The target is a CIA30 family protein from Flavobacterium. Its binding site spans several strands and the loops around them.

Target sequence: MKPFLIFDFNLKSDLLNWKIVNDAVMGGMSESKFYLNPNGEGTFEGKVSLENNGGFCAVKYNFELLILKDATHFCIRIKGDDKQYQFRVKTHRTDSHSYVFPFQTTTDWQTIEIPITELYPAFRGQKLNQPNYDGSNLEEITFLIGNKKEETFRLLIDSIEVK

Starting design, an 83-residue helical minibinder: DLENFLDQLELQIEFAHDIDPKNLSRALKRFIKAGEKAGLPPSEIKSQVKSVFDSVLSAIPEDRKEAFQESFSEVEEVLKEKQ

This is the structural model for those sequences.
């Protein structure tokens, strides 16, 4: 597949379709923000709290159906904080299950290459006994942190690409 | 909005290391109210509430299940009153 930019962060980017998903519904106390920094980089940062049934922060991006013909990899250019995050995708935004890829970050800019065939299906913390992501349809992307501990975090995102 | 509420609930079930049955029931009552305001059919609301409760029940130790079932009776009353 010819490389395709799903989202390119720059000073003129519109973050309207990016939405914070925190743990507040059952009283969780985690807090996060998603915004463009002065360099035009997407900045996902906050504090994960384990109090009151909490334990994660996430930000999701919904978009019109993207058909991925012959795609093999997602590529994300990111700068982290030595913590583990998850990259999640949905075939259809109304699906309950997601396809998950955990990734480790460093404090340097890096490109994480995510083989489509390694995205495994999960629902409510259970890995489903069904095929991994087939790379055909895409309507949602999520970045998530949930490492079973209280921690502050900061993830810079420069681009999200599929090839 | 209702979609974001569901996303939060789904992920809290996944990442919470301990779930308080009263907090779960309170969240489910809020979902019912939000679903009605959003115009969801009562059958879809009931199905979603049942699905969430069953998922949590399957993930907890046997000795905690009675407390969850007792707390859930309040949610069931709310569902009955809508039909």
């Amino acid at each position: 597949m010819k490389p395709f930019l799903i989202f390119d962060f720059n000073l003129k980017s519109d973050l309207l379709n990016w939405k914070i998903v925190n743990d507040a519904v059952m009283g969780g106390m985690s807090e996060s923000k998603f915004y463009l920094n002065p360099n035009g980089e997407g900045t996902f940062e906050g504090k994960v709290s384990l109090e009151n049934n909490g334990g994660f922060c996430a930000v999701k991006y919904n978009f019109e159906l993207l058909i991925l013909k012959d795609a093999t990899h997602f590529c994300i250019r990111i700068k982290g904080d030595d913590k583990q995050y998850q990259f999640r995708v949905k075939t259809h935004r109304t699906d309950s299950h997601s396809y998950v890829f955990p990734f480790q970050t460093t404090t340097d800019w890096q490109t994480i290459e995510i083989p489509i065939t390694e995205l495994y299906p999960a629902f409510r913390g259970q890995k489903l006994n069904q095929p991994n992501y087939d790379g055909s349809n895409l309507e949602e992307i999520t970045f998530l942190i949930g490492n079973k501990k209280e921690e502050t975090f900061r993830l810079l995102i420069d681009s999200i690409e599929v090839k | 909005d209702l979609e974001n509420f569901l996303d939060q609930l789904e992920l809290q079930i996944e990442f919470a290391h301990d779930i308080d049955p009263k907090n779960l029931s309170r969240a489910l009552k809020r979902f019912i109210k939000a679903g009605e305001k959003a115009g969801l059919p009562p059958s879809e609301i009931k199905s979603q509430v049942k699905s969430v409760f069953d998922s949590v029940l399957s993930a907890i130790p046997e000795d905690r299940k009675e407390a969850f079932q007792e707390s859930f009776s309040e949610v069931e009353e709310v569902l009955k009153e809508k039909q």

The target offers nonpolar surface at Val21, Phe56 and Leu144, a loop carrying Val25 and Met26, and positive charges at Lys60, Arg88, Arg93 and Arg124. The binder lays its first helix across this site, while its second helix meets the Val25 loop and its third meets Arg124. All structures here are computed, and every effect on binding is a prediction rather than a measurement.

In round 1, Gln12→His + Glu14→Asp + Asn23→Glu + Ser51→Gly pushes predicted binding sharply downward from the starting design. Binder Gln12 hydrogen-bonds to the target backbone at Asp23, Val25, Met26 and Asn53, whereas histidine keeps only the Asn53 bond. Gly51 gives up serine's hydrogen bonds to target Arg124, although Asp14 still pairs with target Arg88. The lost bonds may contribute, but no single change can be blamed.

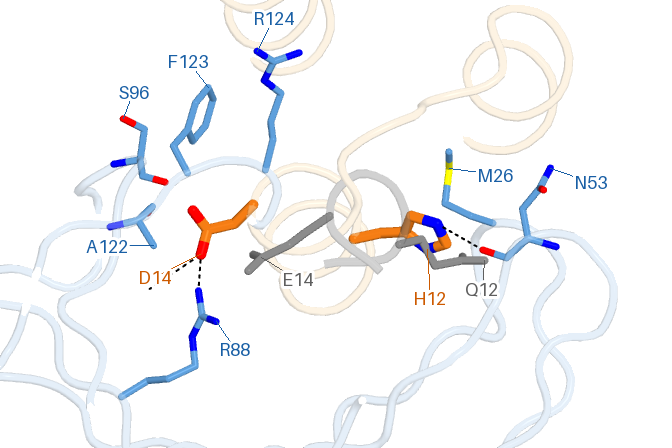
Gln12→His and Glu14→Asp near target Met26, Asn53, Arg88 and Phe123, with old side chains gray, new ones orange and target residues blue. The close-ups each come from a single predicted structure, whose polar contacts are dashed; the description keeps to bonds found in a majority of the models.

Introduced into the starting design in round 2, Gln12→Ile produces essentially no net change in predicted binding. Isoleucine cannot make glutamine's side-chain hydrogen bonds, yet it still rests against target Asp23, Met26 and Phe56. Packing may matter more here than those bonds, or new contacts may compensate, including a salt bridge from binder Glu3 to target Lys60. The change is not kept.

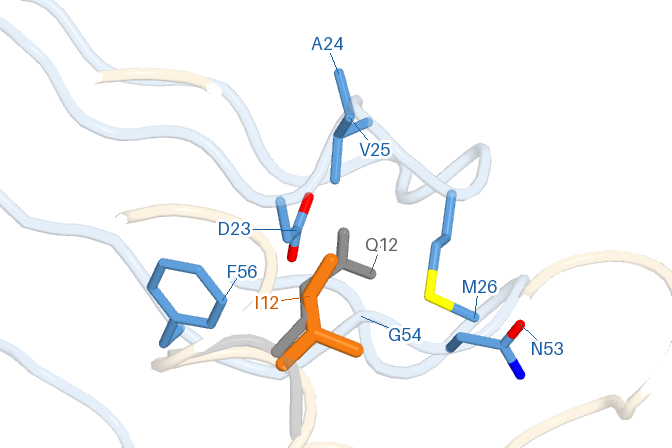
Gln12→Ile among target Asp23, Val25, Met26, Asn53 and Phe56.

Once Phe15→Val is in the sequence in round 3, computed affinity is much lower. The binder's phenylalanine lies against target Phe56, Leu144 and Gly146, and the smaller valine no longer reaches Gly146. Binder Glu10 also loses its salt bridge to target Arg124. Glycine leaves room on a protein surface, and a large side chain is probably needed to fill it.

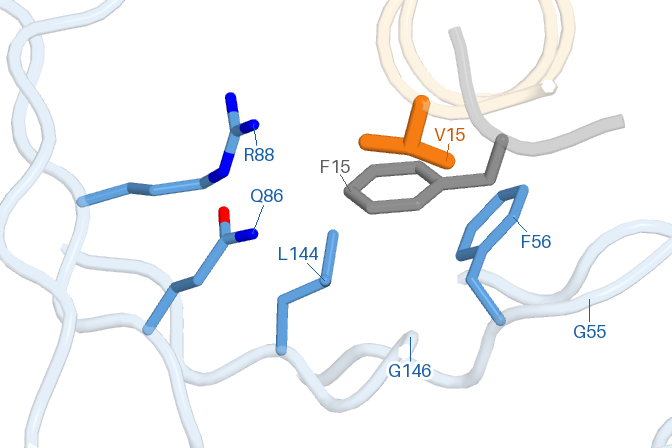
Phe15→Val beside target Phe56, Leu144 and Gly146.

If Leu9→Ile + Gln12→Leu + Ala27→Trp is applied in round 4, predicted binding goes far down. All three new side chains contact only Met26 on the target. Binder positions 9 and 27 leave target Val25, and position 12 loses both its hydrogen bonds and the Asp23 and Phe56 packing that isoleucine preserves. The bulky tryptophan may displace the binder along this loop, though it is not tested alone.

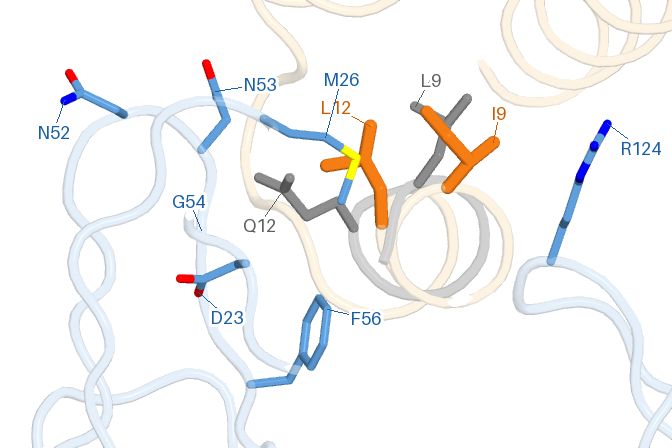
Gln12→Leu and Leu9→Ile with target Asp23, Met26, Asn53 and Phe56.

In round 5, Asp7→Val + Leu9→Ile + Asp20→Thr pushes modelled binding downward. Valine removes the binder's negative charge near target Glu140, but also its salt bridge to target Lys60. Binder Ile9 holds target Val25 and lets go of Met26, while position 20 stays marginal. These losses plausibly outweigh both the relief from repulsion and some new contacts elsewhere.

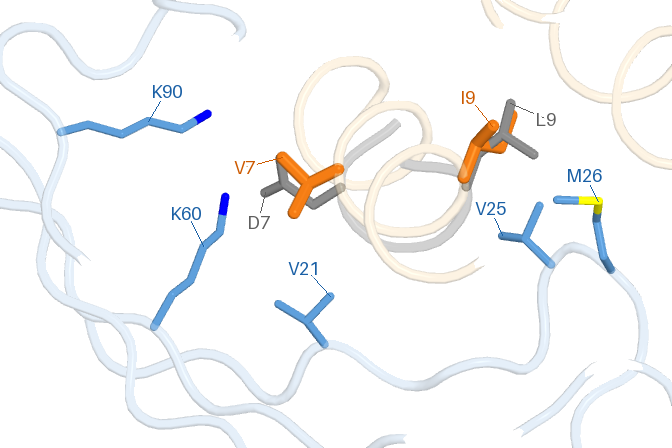
Asp7→Val and Leu9→Ile with target Val21, Val25, Met26, Lys60 and Lys90.

Introduced in round 6, Glu10→Tyr + Gln12→Trp + Ile13→Glu + Phe15→Ala produces a large loss in predicted binding. Binder Ala15 has no lasting contact where the ring covered target Phe56, Leu144 and Gly146. Tyr10 reaches target Ser96 and Phe123 but cannot form a salt bridge with Arg124, and Trp12 retains only part of glutamine's network. The result agrees with a need for bulk at position 15, without isolating it.

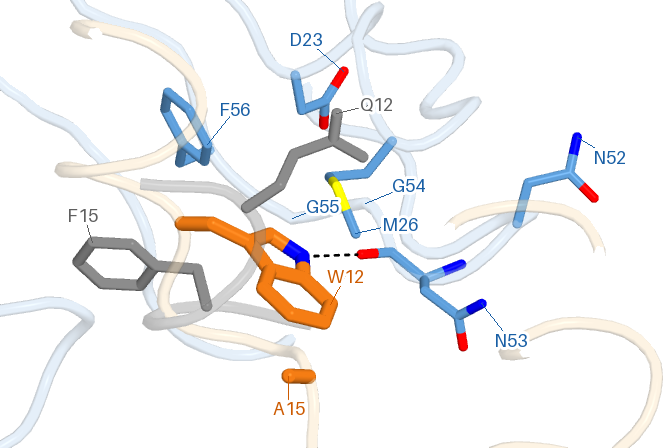
Gln12→Trp and Phe15→Ala near target Asp23, Met26, Asn53 and Phe56.

With Gln8→Ala + Leu11→Ile + Asn23→Met + Ser55→Gln in the sequence in round 7, expected affinity is lower. Binder Ala8 falls short of target Val21 and Asn22, and Ile11 keeps target Phe56 but loses Leu144. Gln55 still bonds to target Arg124, while binder Ser51 and Val52 lose their hold on it. Thinner packing along the first helix is one likely cost.

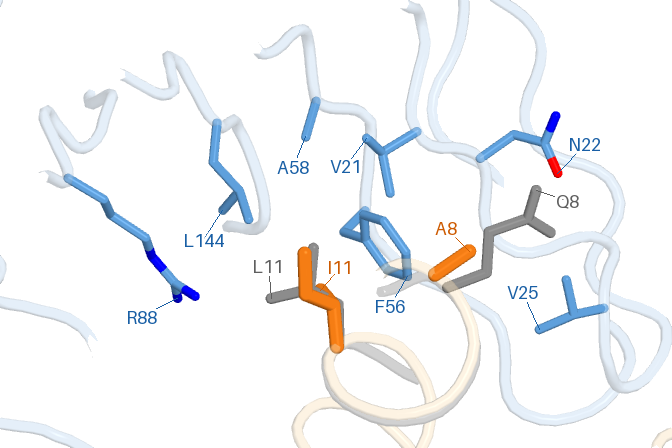
Gln8→Ala and Leu11→Ile with target Val21, Asn22, Val25, Phe56 and Leu144.

When round 8 applies Asn4→Trp + Gln8→Phe + Glu14→Asp + Ser55→Trp, computed binding drops steeply. Each aromatic finds a partner on the target: Trp4 meets Lys60, Phe8 meets Val21 and Val25, and Trp55 meets Arg124. However, position 55 loses its hydrogen bond to that arginine, and Asp14 makes no salt bridge to target Arg88. The added bulk appears a poor exchange for these polar contacts.

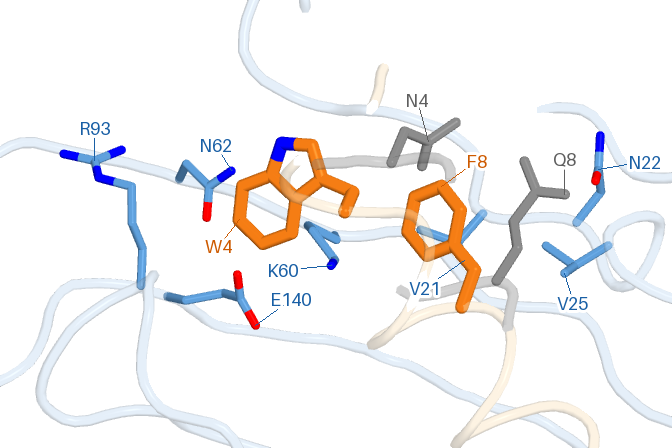
Gln8→Phe and Asn4→Trp near target Val21, Asn22, Val25 and Lys60.

In round 9, Leu9→Met + Glu10→Leu + Ala27→Arg drives predicted binding far downward. The binder cannot be placed reliably on the target, so there are no new contacts to explain the result. The changes remove an acid that paired with target Arg124 and put a long, charged side chain where alanine touched target Val25, either of which could be costly.

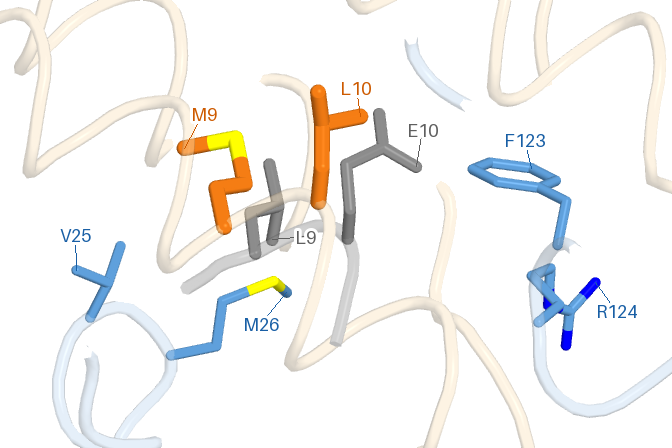
Leu9→Met and Glu10→Leu with target Val25, Met26, Phe123 and Arg124.

Introduced in round 10, Leu11→Val + Ile13→Gly + Asn23→Glu produces a large loss in modelled binding. Again the binder's placement is too uncertain to interpret. Beforehand, Leu11 covers target Phe56 and Leu144, and Ile13 leans on target Arg124. Shortening both would be expected to reduce packing, and glycine also tends to destabilize a helix.

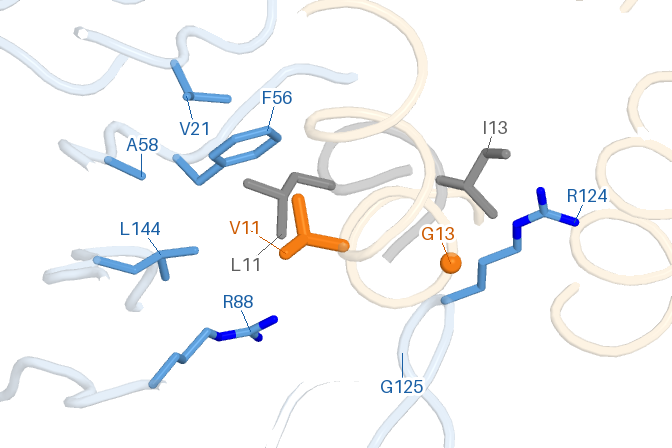
Leu11→Val and Ile13→Gly with target Phe56, Arg124 and Leu144.

Once Phe5→Ser + Glu14→Gln + Asp18→Glu is in place in round 11, predicted affinity is lower. Binder Ser5 loses the ring's contact with target Val25, and Gln14 replaces the salt bridge to target Arg88 with a hydrogen bond. A new bond from the backbone of Glu18 to target Asn53 apparently does not make up the difference. The starting sequence remains the best design so far.

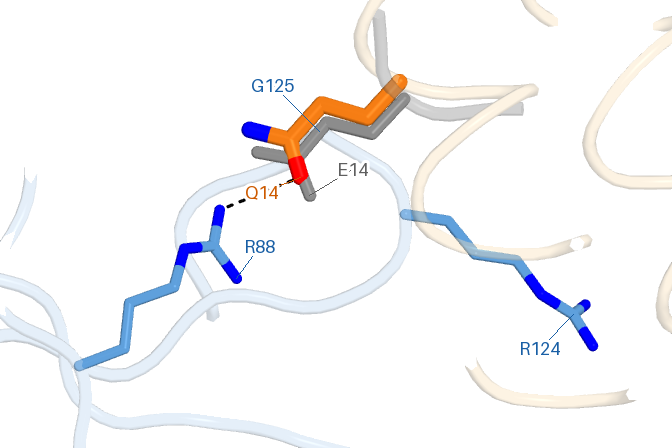
Glu14→Gln beside target Arg88, Arg124 and Gly125.

If Glu10→Asp is applied alone, as in round 12, predicted binding goes up. The binder's shorter acid keeps the salt bridge and packing with target Arg124 and now also touches target Phe123. Losing a methylene group seems to give a closer fit against this loop without sacrificing charge. Asp10 is carried forward.

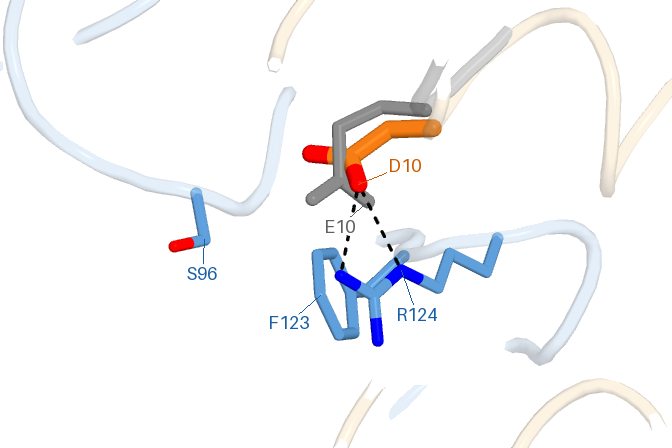
Glu10→Asp beside target Ser96, Phe123 and Arg124.

In round 13, Phe5→Tyr + Asp18→Asn + Asn23→Ala + Val52→Ala pushes computed binding upward from the Asp10 design. Binder Tyr5 preserves the contact with target Val25, positions 18 and 23 only graze the target, and Ala52 largely withdraws from target Arg124. Binder Phe15 gains contact with target Gly55, but the contacts do not clearly explain the improvement. Alanine's preference for helices may help. All four changes are kept.

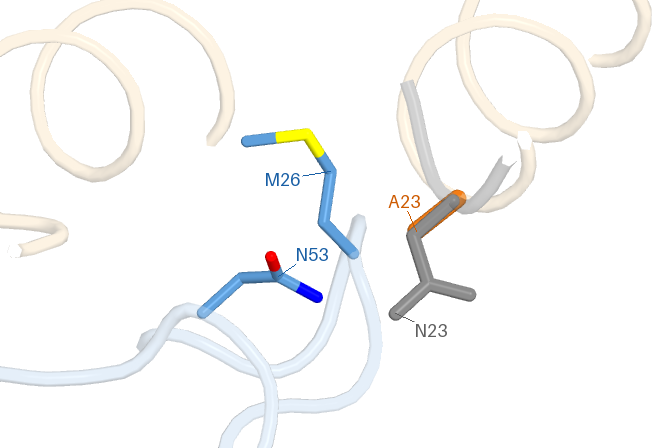
Asn23→Ala near target Met26 and Asn53.

Introduced into the best design so far in round 14, Asp10→Glu + Asp20→Thr + Ala23→Asp produces a large loss in predicted binding. Binder Glu10 still touches target Phe123 and Arg124 but lacks the salt bridge. Position 20 loses the backbone hydrogen bond it now makes to target Asn53, although binder Asp23 bonds to that residue instead. Binder Asp7 also parts from target Lys90, so weaker charge pairing may be involved. The changes are dropped.

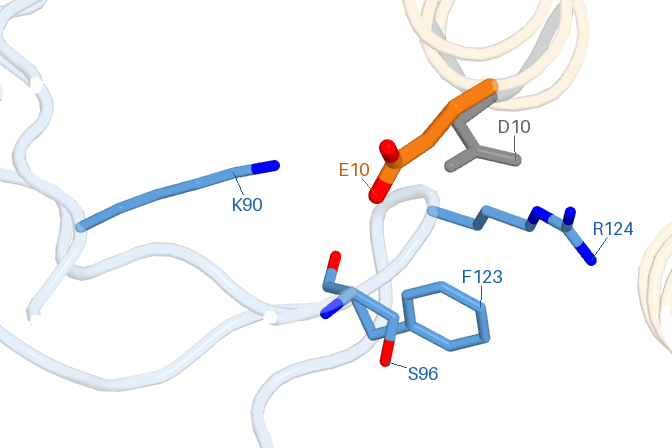
Asp10→Glu with target Lys90, Ser96, Phe123 and Arg124.

Once Asn4→Leu + Asp54→Glu + Lys82→Val is in the sequence in round 15, modelled affinity is higher. Binder Leu4 settles against target Val21, which asparagine only brushed, and binder Gln8 gains packing there along with hydrogen bonds to target Asn22. Positions 54 and 82 have no stable target contact before or after. The nonpolar match at position 4 is the most visible explanation, but its share is not isolated. All three changes are carried forward.

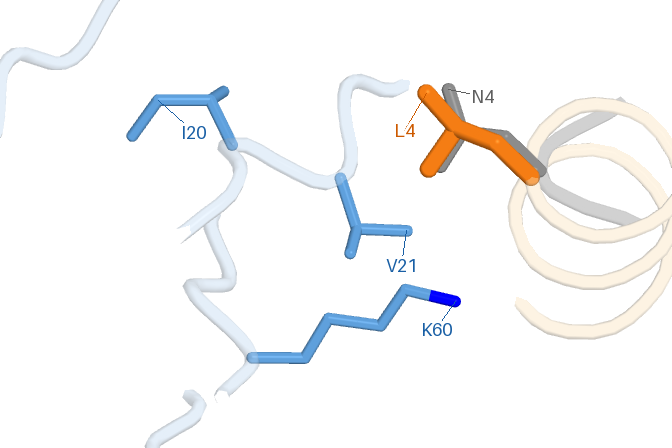
Asn4→Leu near target Ile20, Val21 and Lys60.

If Glu14→Asp is applied to that design in round 16, predicted binding goes down. The binder's aspartate keeps the contacts with target Arg124 and Gly125 but loses the salt bridge to Arg88. Binder Leu9 and Phe15 also slip from target Met26 and Gly55, respectively. Aspartate does reach Arg88 in round 1, so glutamate's extra length probably makes it easier to hold that pairing and the neighboring contacts together. Glu14 stays.

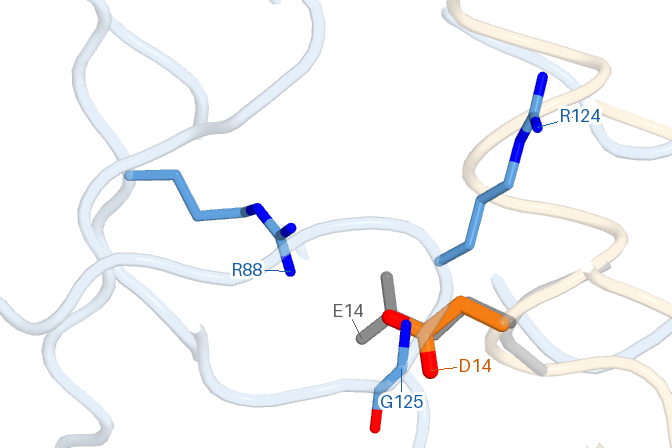
Glu14→Asp beside target Arg88, Arg124 and Gly125.

In round 17, Leu4→Gln + Tyr5→Phe + Asp10→Glu + Ala23→Asn pushes predicted binding far below that of the best design so far. Binder Gln4 trades packing against target Val21 for a hydrogen bond to the backbone of target Ile20, and Asn23 loosens the contact that alanine now makes with target Met26. Glu10 keeps its salt bridge to target Arg124 but no longer packs against it. Salt bridges to target Lys19 and Lys90 also disappear, so the cost may be spread across the interface. None of these changes is kept.

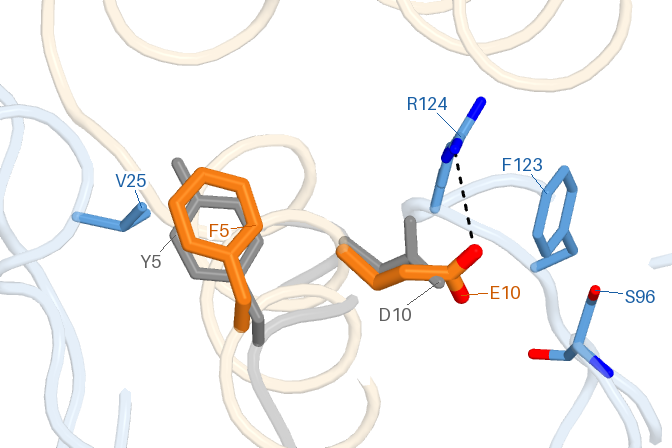
Asp10→Glu and Tyr5→Phe with target Val25, Ser96, Phe123 and Arg124.

The best design overall comes from round 15 and carries Asn4→Leu + Phe5→Tyr + Glu10→Asp + Asp18→Asn + Asn23→Ala + Val52→Ala + Asp54→Glu + Lys82→Val. It is predicted to bind far better than the starting design, and its interface is modelled with confidence.

Its sequence: DLELYLDQLDLQIEFAHNIDPKALSRALKRFIKAGEKAGLPPSEIKSQVKSAFESVLSAIPEDRKEAFQESFSEVEEVLKEVQ

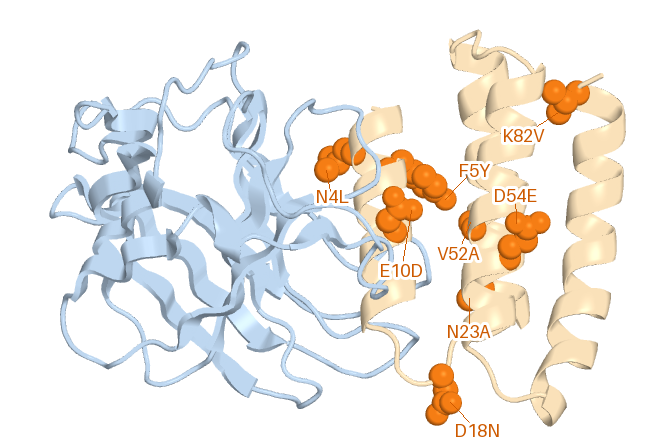
The whole final complex, with the target pale blue, the binder pale orange and the side chains that differ from the start as orange spheres.

The predictions favor a first helix that covers the target's nonpolar patches and presents acids of suitable length to its arginines. The clearest evidence comes from single changes. Binder position 15 favors phenylalanine over valine against target Phe56, Leu144 and Gly146. Position 10 favors the short aspartate beside target Phe123 and Arg124, whereas position 14 favors the longer glutamate for target Arg88. Position 12 accepts glutamine or isoleucine, both of which fit against target Asp23 and Met26.

Grouped changes give less certain guidance. They point to leucine at binder positions 4, 9 and 11, facing target Val21, the Val25 and Met26 loop, and the Phe56 and Leu144 patch, respectively. They also support an aromatic ring at position 5, aspartate at 7 for target Lys60 and Lys90, and glutamine at 8 for target Asn22. On the supporting helices, the favored side chains are small: alanine at 23 and 27 beside target Met26 and Val25, and serine at 51 and 55 to hydrogen-bond with target Arg124. The predictions argue against shrinking the first helix's nonpolar side chains, neutralizing the acids at 7, 10 and 14, crowding the Val25 loop with bulky residues, or treating aspartate and glutamate as interchangeable.